The target was a DUF2007 domain-containing protein from an Actinomycetes bacterium.

Target sequence: MDDWVVVEVARSEPEAELLCSVLRGAGIECLPRLTNSGAGAGDGLGTVGAHDIMVSTQDAQDAREILHEPR

Starting minibinder: DIESYIRYLIDAASTVEELQFVEFDPSVLEIAIRGLKRFRKRVEKKIEELEEEIEEKSSRRARRIKRAYIYILIYADYIIRKLKRLLKRAKSS

A model of the two together, with the target as the first chain:
């Protein structure tokens, strides 16, 4: 369980948390990670910035199917 | 397992409130709505199972748990409605 891969990129922390909620609801552990390392402060909301949606390599296929498949 | 359902709803509700402050990707909103609809179907199935137990055994425990799942179902519908409004707004921009 040491390897984590990115399965999706969300534009903001709230969007990343919502995607992670979906994955967690399906039983998949999810770690949102800020990827916007050069963007600076943003607009002052404090949660702005692109986030990687990370899951374990074992869950990556299932996670991609959930995020990219209807149903 | 009811605690897991409650935690999922709390996380989703908190996230929906935060989404008011950012411009949304409609695809993220659609993914979330689908996820909550699937979750809602699981809760509905649990309620049906509990209704059968109540009729067969007059179980006080099953009645109490069913009531909690009904609140979960109502709250899930509320979140879905908020997400649908956000989606409609995002597509109208």
């Amino acid at each position: 369980m040491d390897d984590w891969v990115v399965v999706e990129v969300a534009r903001s922390e709230p969007e990343a948390e919502l995607l992670c909620s979906v994955l967690r609801g399906a039983g998949i552990e999810c770690l949102p990670r800020l990827t916007n390392s050069g963007a600076g402060a943003g607009d002052g909301l404090g949660t702005v910035g692109a986030h990687d949606i990370m899951v374990s390599t074992q869950d990556a296929q299932d996670a991609r199917e959930i995020l990219h498949e209807p149903r | 397992d009811i605690e897991s359902y409650i935690r999922y709803l709390i996380d989703a509700a908190s996230t929906v409130e935060e989404l008011q402050f950012v411009e949304f990707d409609p695809s993220v909103l659609e993914i979330a709505i689908r996820g909550l609809k699937r979750f809602r179907k699981r809760v509905e199935k649990k309620i049906e199972e509990l209704e059968e137990e109540i009729e067969e055994k007059s179980s006080r425990r099953a009645r109490r748990i069913k009531r909690a799942y009904i609140y979960i179902l109502i709250y899930a519908d509320y979140i879905i409605r908020k997400l649908k409004r956000l989606l409609k707004r995002a597509k109208s921009s």

Every structure and binding outcome described here was predicted by computer, and none was measured in an assay.

In round 1, L19V/V28L/R34Q basically pushed predicted binding downward. In the starting binder, Leu19 on helix 1 had rested against target Pro14. On helix 2, Val28 had met target Glu15 and Leu19, and Arg34 had hydrogen-bonded to the backbone of target Glu69. The variant could not be placed reliably, so its new contacts were unknown, and the starting sequence remained the working design.

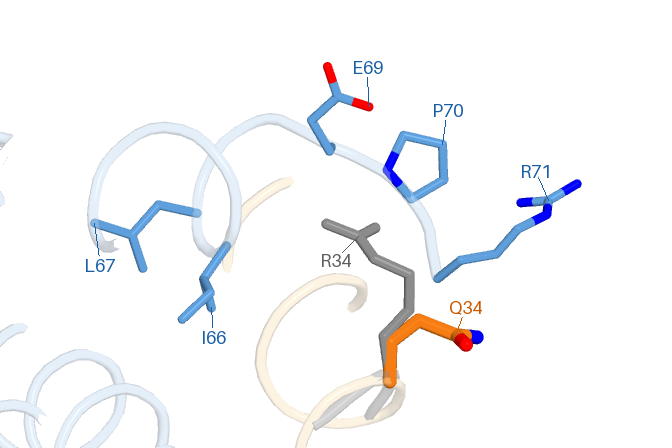
R34Q, overlaid on the earlier pose near target Ile66, Leu67 and Glu69, with the old side chain gray, the new one orange and target residues blue. The close-ups each come from a single predicted structure, whose polar contacts are dashed; the discussion ignores those that don't recur across predictions.

Round 2 brought L19F/V22M/I65A, and predicted binding improved greatly. Binder Phe19 kept leucine's contact with target Pro14. In the following loop, Val22 had only grazed target Ser12, whereas the longer, flexible Met22 reached target Pro14 and Glu15. Position 65, on helix 3, made no lasting contact before or after. Binder Glu23 gained a backbone hydrogen bond to target Arg11, while binder Thr15 lost target Leu18. Fuller coverage of the proline's nonpolar ring plausibly helped, though no mutation was tested alone. This became the working design.

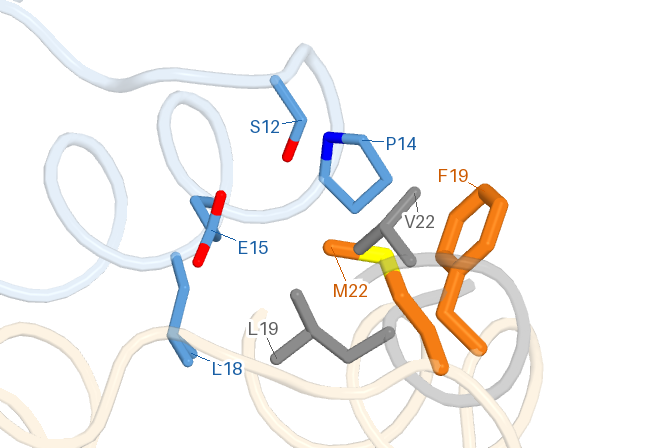
L19F and V22M beside target Ser12, Pro14, Glu15 and Leu18.

Against the working design, round 3's Y8H/R34G/R38K variant lost on predicted affinity. Tyr8, on helix 1, had lain across target Ser21, Val22 and Gly25; the smaller histidine met target Arg24 and Gly25 instead. Glycine at 34 gave up arginine's hydrogen bond to the target Glu69 backbone and its contact with target Arg71, and may also have loosened helix 2. Lys38 preserved the salt bridge to target Glu69, so the other two mutations seemed likelier causes.

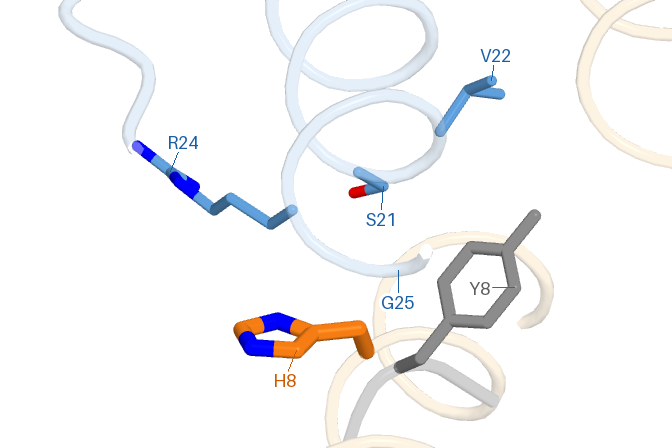
Y8H near target Ser21, Val22, Arg24 and Gly25.

For round 4, our model estimated that V28T/E30K/R38K diminished binding. Threonine, similar to valine in shape but polar, kept target Glu15 and Leu19 and lost target Leu18. Position 30 formed no stable contact with either charge. This time Lys38 lay against target Arg71 without bridging to Glu69. Binder Tyr8 also traded target Ser21 and Val22 for Arg24, and new contacts with target Arg11 and Ala26 apparently did not compensate.

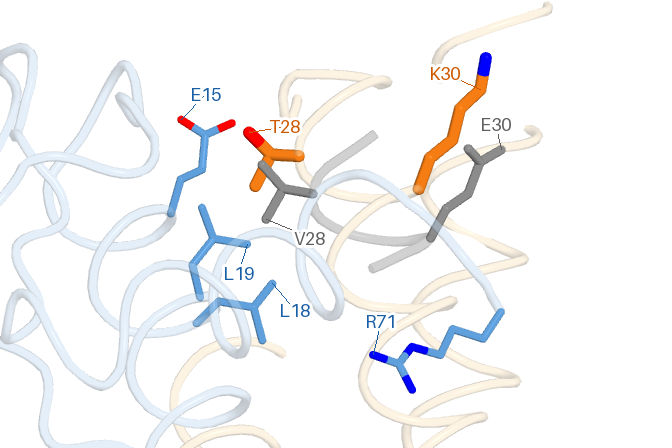
V28T and E30K with target Glu15, Leu18, Leu19 and Arg71.

Round 5 assessed F24V/I31T/R42N, whose predicted binding was far weaker than that of the working design. Binder Phe24, in the loop, had covered target Pro14, Glu15 and Leu18. On helix 2, Ile31 had nestled against target Leu19 and Leu67, and Arg42 had hydrogen-bonded to the target Gly25 backbone. No dependable complex emerged. All three replacements were smaller, and threonine's hydroxyl would be expected to suit two leucines poorly.

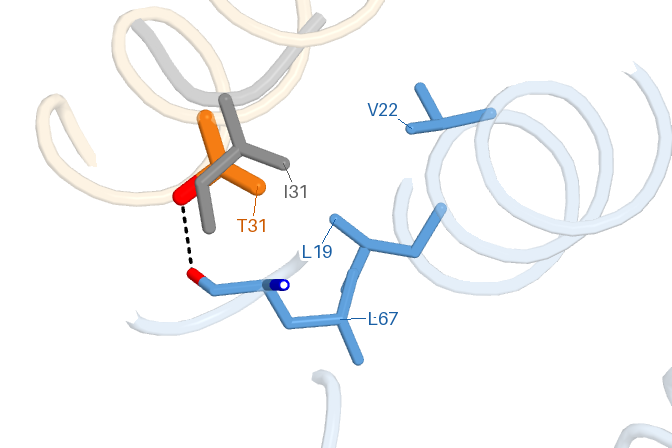
I31T among target Leu19, Val22 and Leu67.

Honestly, round 6's Y8A/D25S/A65D mutant looked like a step backward in the predictions. Without the ring, binder Ala8 touched only target Arg24. Ser25, in the loop, retained aspartate's backbone hydrogen bond to target Glu15, and Asp65 had no steady partner. Binder Thr15 picked up target Glu17 and Leu18, but binder Met22, Glu23 and Val28 each lost a contact, suggesting that the interface had shifted.

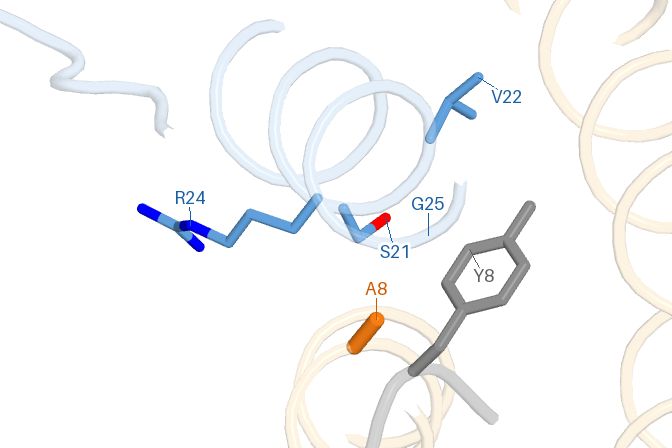
Y8A with target Ser21, Val22, Arg24 and Gly25.

In round 7, L29Y/R38N/R42Y drove predicted binding sharply downward. All three sat on helix 2, where Leu29 had merely brushed target Leu18, Arg38 had paired with target Glu69, and Arg42 had bonded to the target Gly25 backbone. The variant's position on the target was uncertain. Replacing both arginines removed two long, positively charged hydrogen-bond donors, a plausible cost against this acidic target.

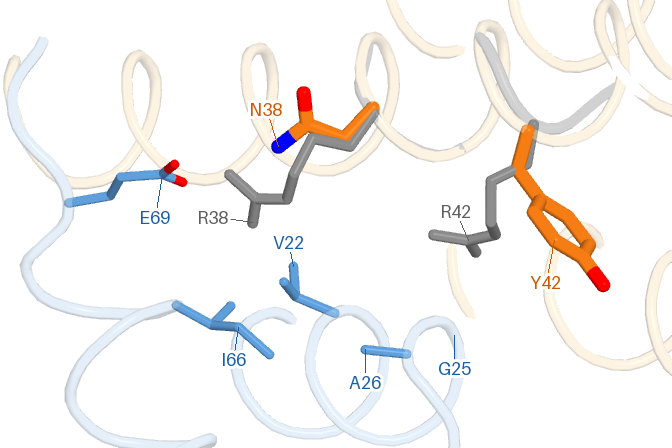
R42Y and R38N, superimposed on the earlier pose near target Gly25, Ala26 and Glu69.

With D11Y/D25E/E30H in round 8, modelled binding deteriorated. Binder position 11 only skimmed target Ser21 as either residue, and His30 found no lasting partner. Glu25 kept the backbone hydrogen bond to target Glu15 and added a salt bridge to target Arg11, while binder Arg34 gained one to target Glu69. These contacts did not explain the decline: extra salt bridges were no guarantee of a better prediction.

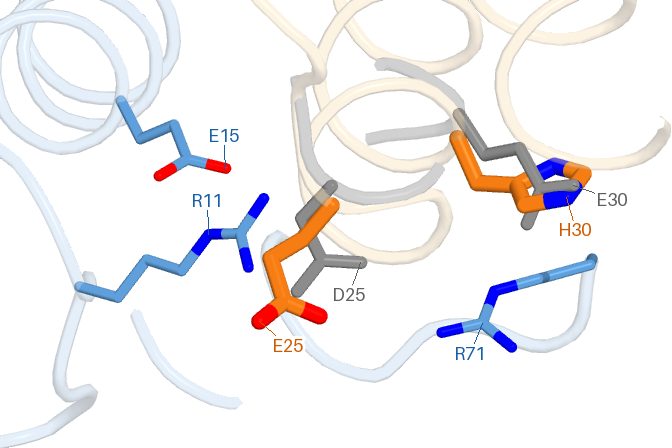
D25E and E30H with target Arg11, Glu15 and Arg71.

Round 9's F19D/V28S/R38F variant lost heavily on predicted affinity and had no trustworthy binding geometry. It put a charge where binder Phe19 had covered target Pro14, and a small polar group where Val28 had met target Glu15, Leu18 and Leu19. Phenylalanine at 38 could not reproduce the salt bridge to target Glu69. Each mutation seemed chemically mismatched to its former partners.

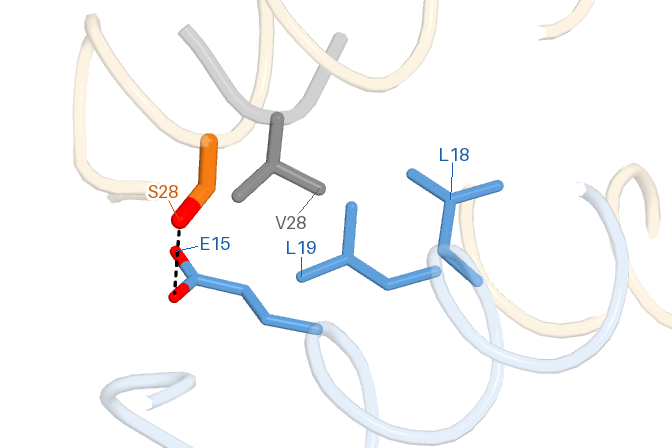
V28S facing target Glu15, Leu18 and Leu19.

In round 10, our model estimated that M22R/V28A/I31F greatly diminished binding. Arginine brought a charge to methionine's place by target Pro14 and Glu15, alanine shortened binder Val28, and phenylalanine put a rigid ring where Ile31 had fitted against target Leu19 and Leu67. With no reliable complex to inspect, a gap at 28 and crowding at 31 remained only possibilities.

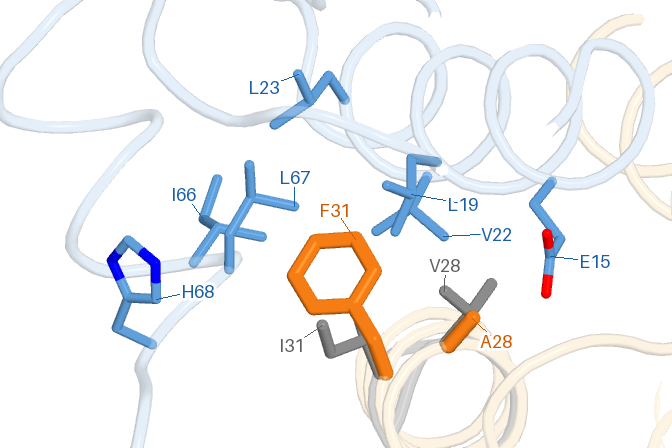
V28A and I31F, overlaid on the earlier pose near target Glu15, Leu19, Val22 and Leu67.

Round 11 examined Y8F/T15R/F24V, and its predicted binding was stronger than that of the working design. On helix 1, Thr15 had touched only target Pro14; Arg15 also lay along target Leu18 and formed a salt bridge with target Glu17. Arginine's long nonpolar stem and charged tip seemed well suited to that mixed surface. Binder Phe8 kept just target Ser21, and Val24 just target Glu15.

Binder Phe19 spread onto target Glu15 and Leu18, perhaps using room vacated at 24, and binder Glu18 met target Pro14. The bond from binder Glu23 to target Arg11 disappeared, as did Val28's contact with target Leu18. All three mutations were carried forward. F24V had also appeared in round 5, which cast more suspicion on I31T and R42N there.

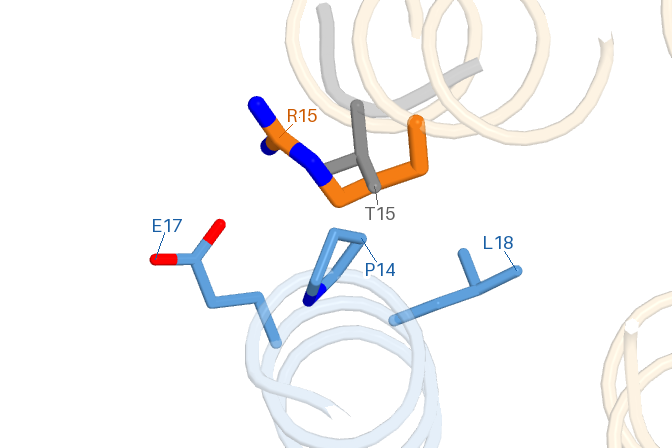
T15R beside target Pro14, Glu17 and Leu18.

The round 12 mutant, V24K/I31V/R42K, looked like a long step backward in predicted binding, and no convincing complex was found. Lysine replaced the binder valine touching target Glu15. The other mutations were conservative, but valine offered one carbon less to target Leu19 and Leu67, and lysine might not have reproduced arginine's bond to the target Gly25 backbone.

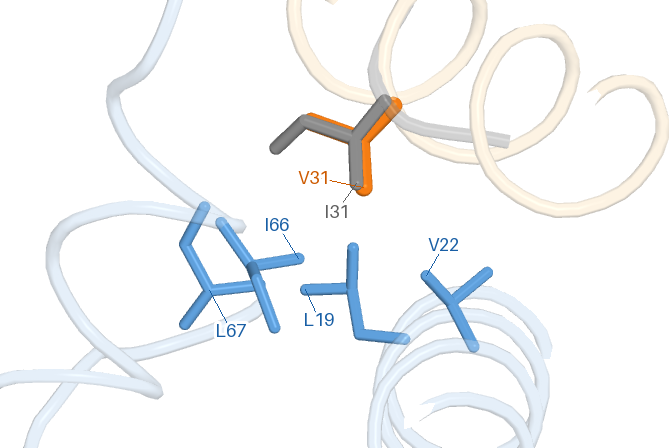
I31V, superimposed on the earlier pose by target Leu19, Val22, Ile66 and Leu67.

Round 13's F8T/M22H/I31L pushed predicted binding steeply downward. It removed the binder's ring beside target Ser21, put a polar ring in place of the methionine against target Pro14 and Glu15, and moved the side-chain branch facing target Leu19 and Leu67. The variant could not be positioned with confidence, leaving the three effects unresolved.

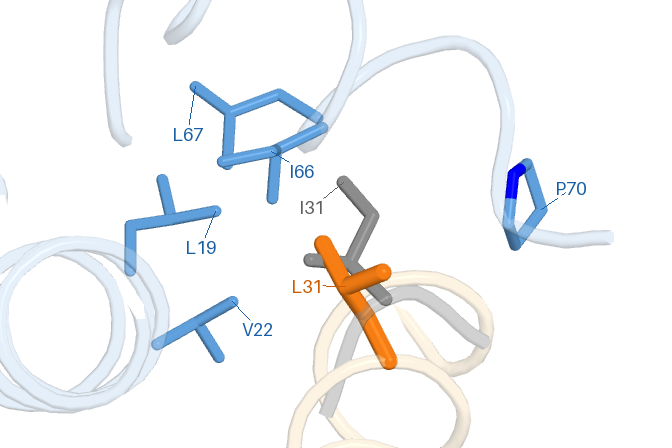
I31L near target Leu19, Val22, Ile66 and Leu67.

Next came R34M/G35N/R42G in round 14, where computed binding deteriorated greatly. Binder Arg34 had been hydrogen-bonding to the backbone of target Ile66 and Glu69, and Arg42 to that of target Gly25. Neither methionine nor glycine has a side chain able to donate such bonds. Asparagine added bulk where binder Gly35 had just grazed target Val22, though the complex was too uncertain to establish a clash.

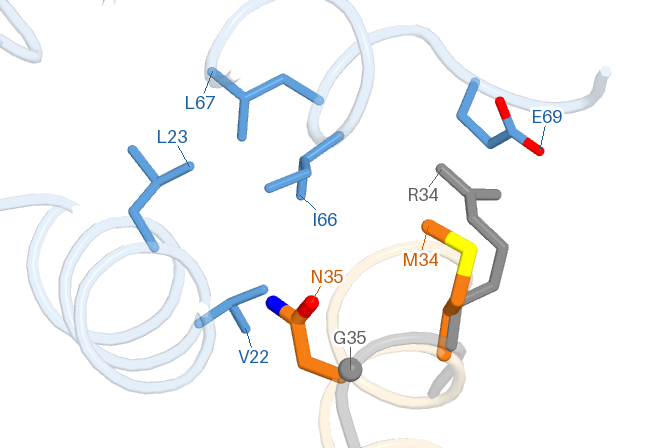
R34M and G35N, overlaid on the earlier pose near target Val22, Ile66, Leu67 and Glu69.

Against the working design, round 15's I31K/A32W/R34E variant lost by a wide margin on predicted affinity. No reliable arrangement was obtained, but the chemistry suggested reasons. Lysine brought a charge toward target Leu19 and Leu67, tryptophan needed far more room than binder Ala32 had occupied against target Leu18, and glutamate could not donate arginine's hydrogen bonds to the target backbone.

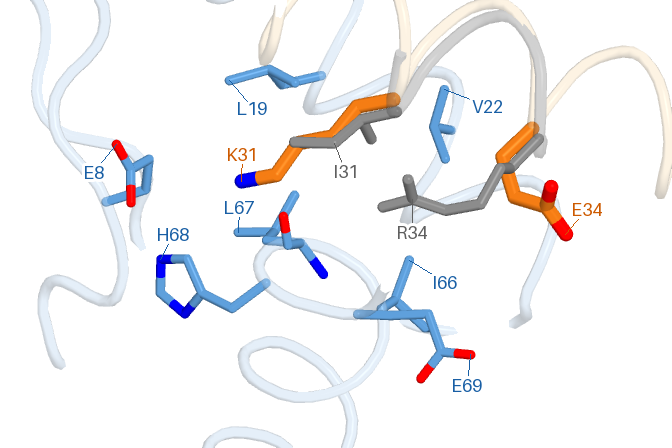
R34E and I31K, superimposed on the earlier pose near target Leu19, Leu67 and Glu69.

For round 16, our model estimated that A12V/E52K/I70E boosted binding. On helix 1, Ala12 had scarcely reached target Leu18, whereas valine's two extra methyl groups brought it into nonpolar contact. Binder Phe8 also regained target Gly25. Positions 52 and 70, on helices 2 and 3, made no steady target contacts before or after. Val12 offered the most direct explanation, although indirect effects of the other two could not be excluded. The variant became the working design.

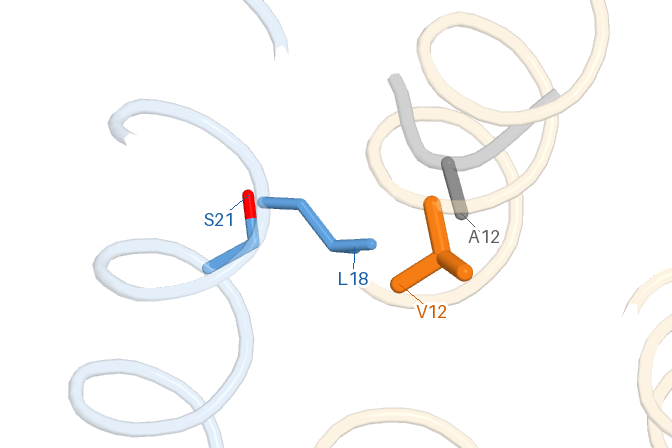
A12V beside target Leu18 and Ser21.

Round 17 assessed M22L/I31V/A32E, whose predicted binding was much weaker and whose placement was unresolved. Branched leucine replaced the methionine reaching target Pro14 and Glu15, and valine trimmed the side chain against target Leu19 and Leu67. Glutamate put a larger, charged group where binder Ala32 had met target Leu18, probably a poor match for that nonpolar surface.

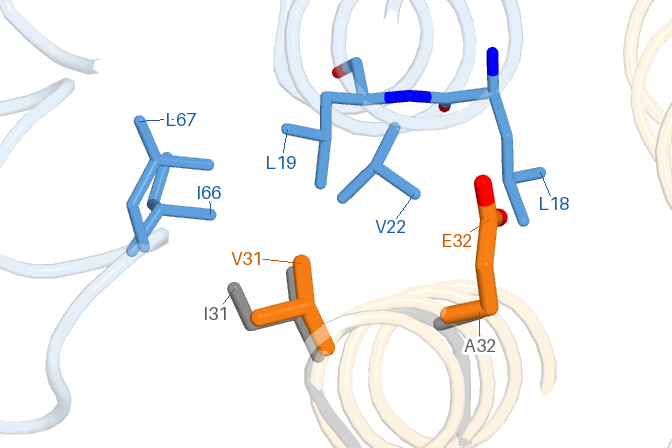
I31V and A32E, overlaid on the earlier pose near target Leu18, Leu19 and Leu67.

In round 18, the F8Y/D25S/V28I mutant looked like a major step backward in the predictions. Binder Tyr8 kept target Ser21 and Gly25, and Ile28 kept target Glu15 and Leu19. Ser25 preserved the backbone hydrogen bond to target Glu15 but lost the salt bridge that Asp25 had by then formed with target Arg11. That was the clearest loss, though it might not account for so large a drop.

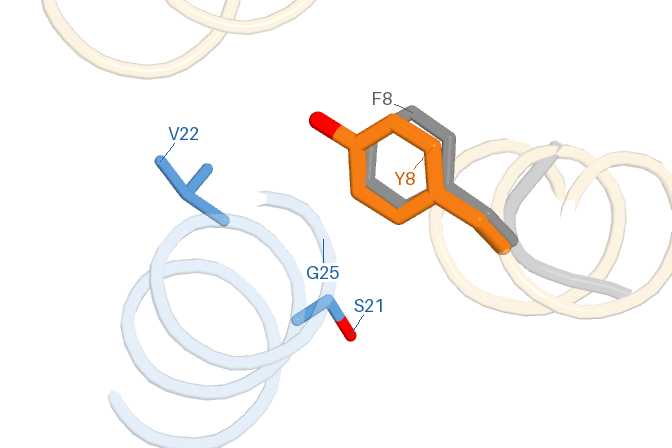
F8Y with target Ser21, Val22 and Gly25.

In round 19, F8L/E18M/I31L sent predicted binding far downward. Binder Leu8 held target Gly25 but lost Ser21, and binder Met22 lost target Glu15. Met18 still touched target Pro14, as glutamate had, and Leu31 still met target Leu19 and Leu67. These modest changes explained the result only partly; keeping the same partners may not have meant keeping the same fit.

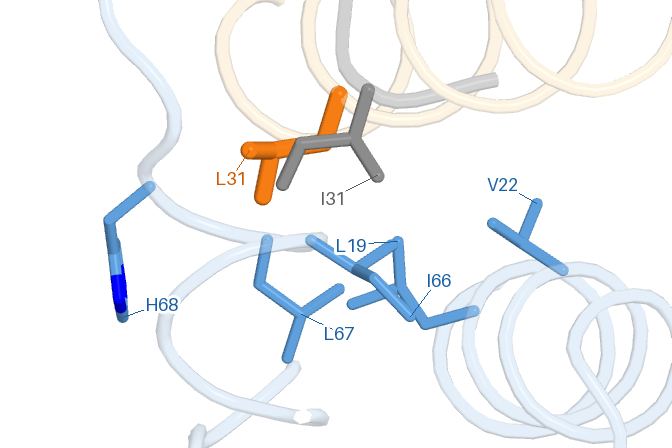
I31L against target Leu19, Val22, Ile66 and Leu67.

The best design overall was the one from round 16, carrying Y8F/A12V/T15R/L19F/V22M/F24V/E52K/I65A/I70E. It had a confidently modelled interface and far better predicted binding than the start.

Final sequence: DIESYIRFLIDVASRVEEFQFMEVDPSVLEIAIRGLKRFRKRVEKKIEELEKEIEEKSSRRARRAKRAYEYILIYADYIIRKLKRLLKRAKSS

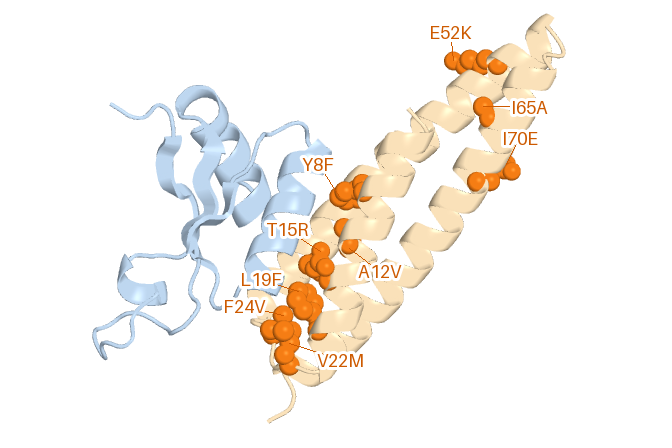
The whole final complex, with the target pale blue, the binder pale orange and side chains that differ from the start as orange spheres.

The predictions favored broad, mostly nonpolar coverage of the target helix running from Pro14 to Gly25. On binder helix 1, that meant an aromatic ring at 8 over target Ser21 and Gly25, valine at 12 against target Leu18, arginine at 15 along target Pro14, Glu17 and Leu18, and phenylalanine at 19 across target Pro14, Glu15 and Leu18. In the loop, they favored methionine at 22 and valine at 24 near target Glu15, with Asp25 bonding to that residue and pairing with target Arg11.

On helix 2, the preference was for closely fitted nonpolar residues: Val28 against target Glu15 and Leu19, Ile31 against target Leu19 and Leu67, and little Ala32 against target Leu18. Every variant that replaced Ile31 was predicted to bind far more weakly, even with valine or leucine. Binder Arg34 and Arg42 supplied hydrogen bonds to the target backbone at Leu67 and Gly25, and Arg34 also paired with target Glu69.

Because mutations always came in threes, each preference remained an inference. Taken together, the predictions argued against adding polarity or changing size at binder positions 28, 31 and 32, removing the ring at 8, or giving up the arginines at 34 and 42. They favored keeping that core intact while extending nearby side chains toward target Pro14 and Leu18.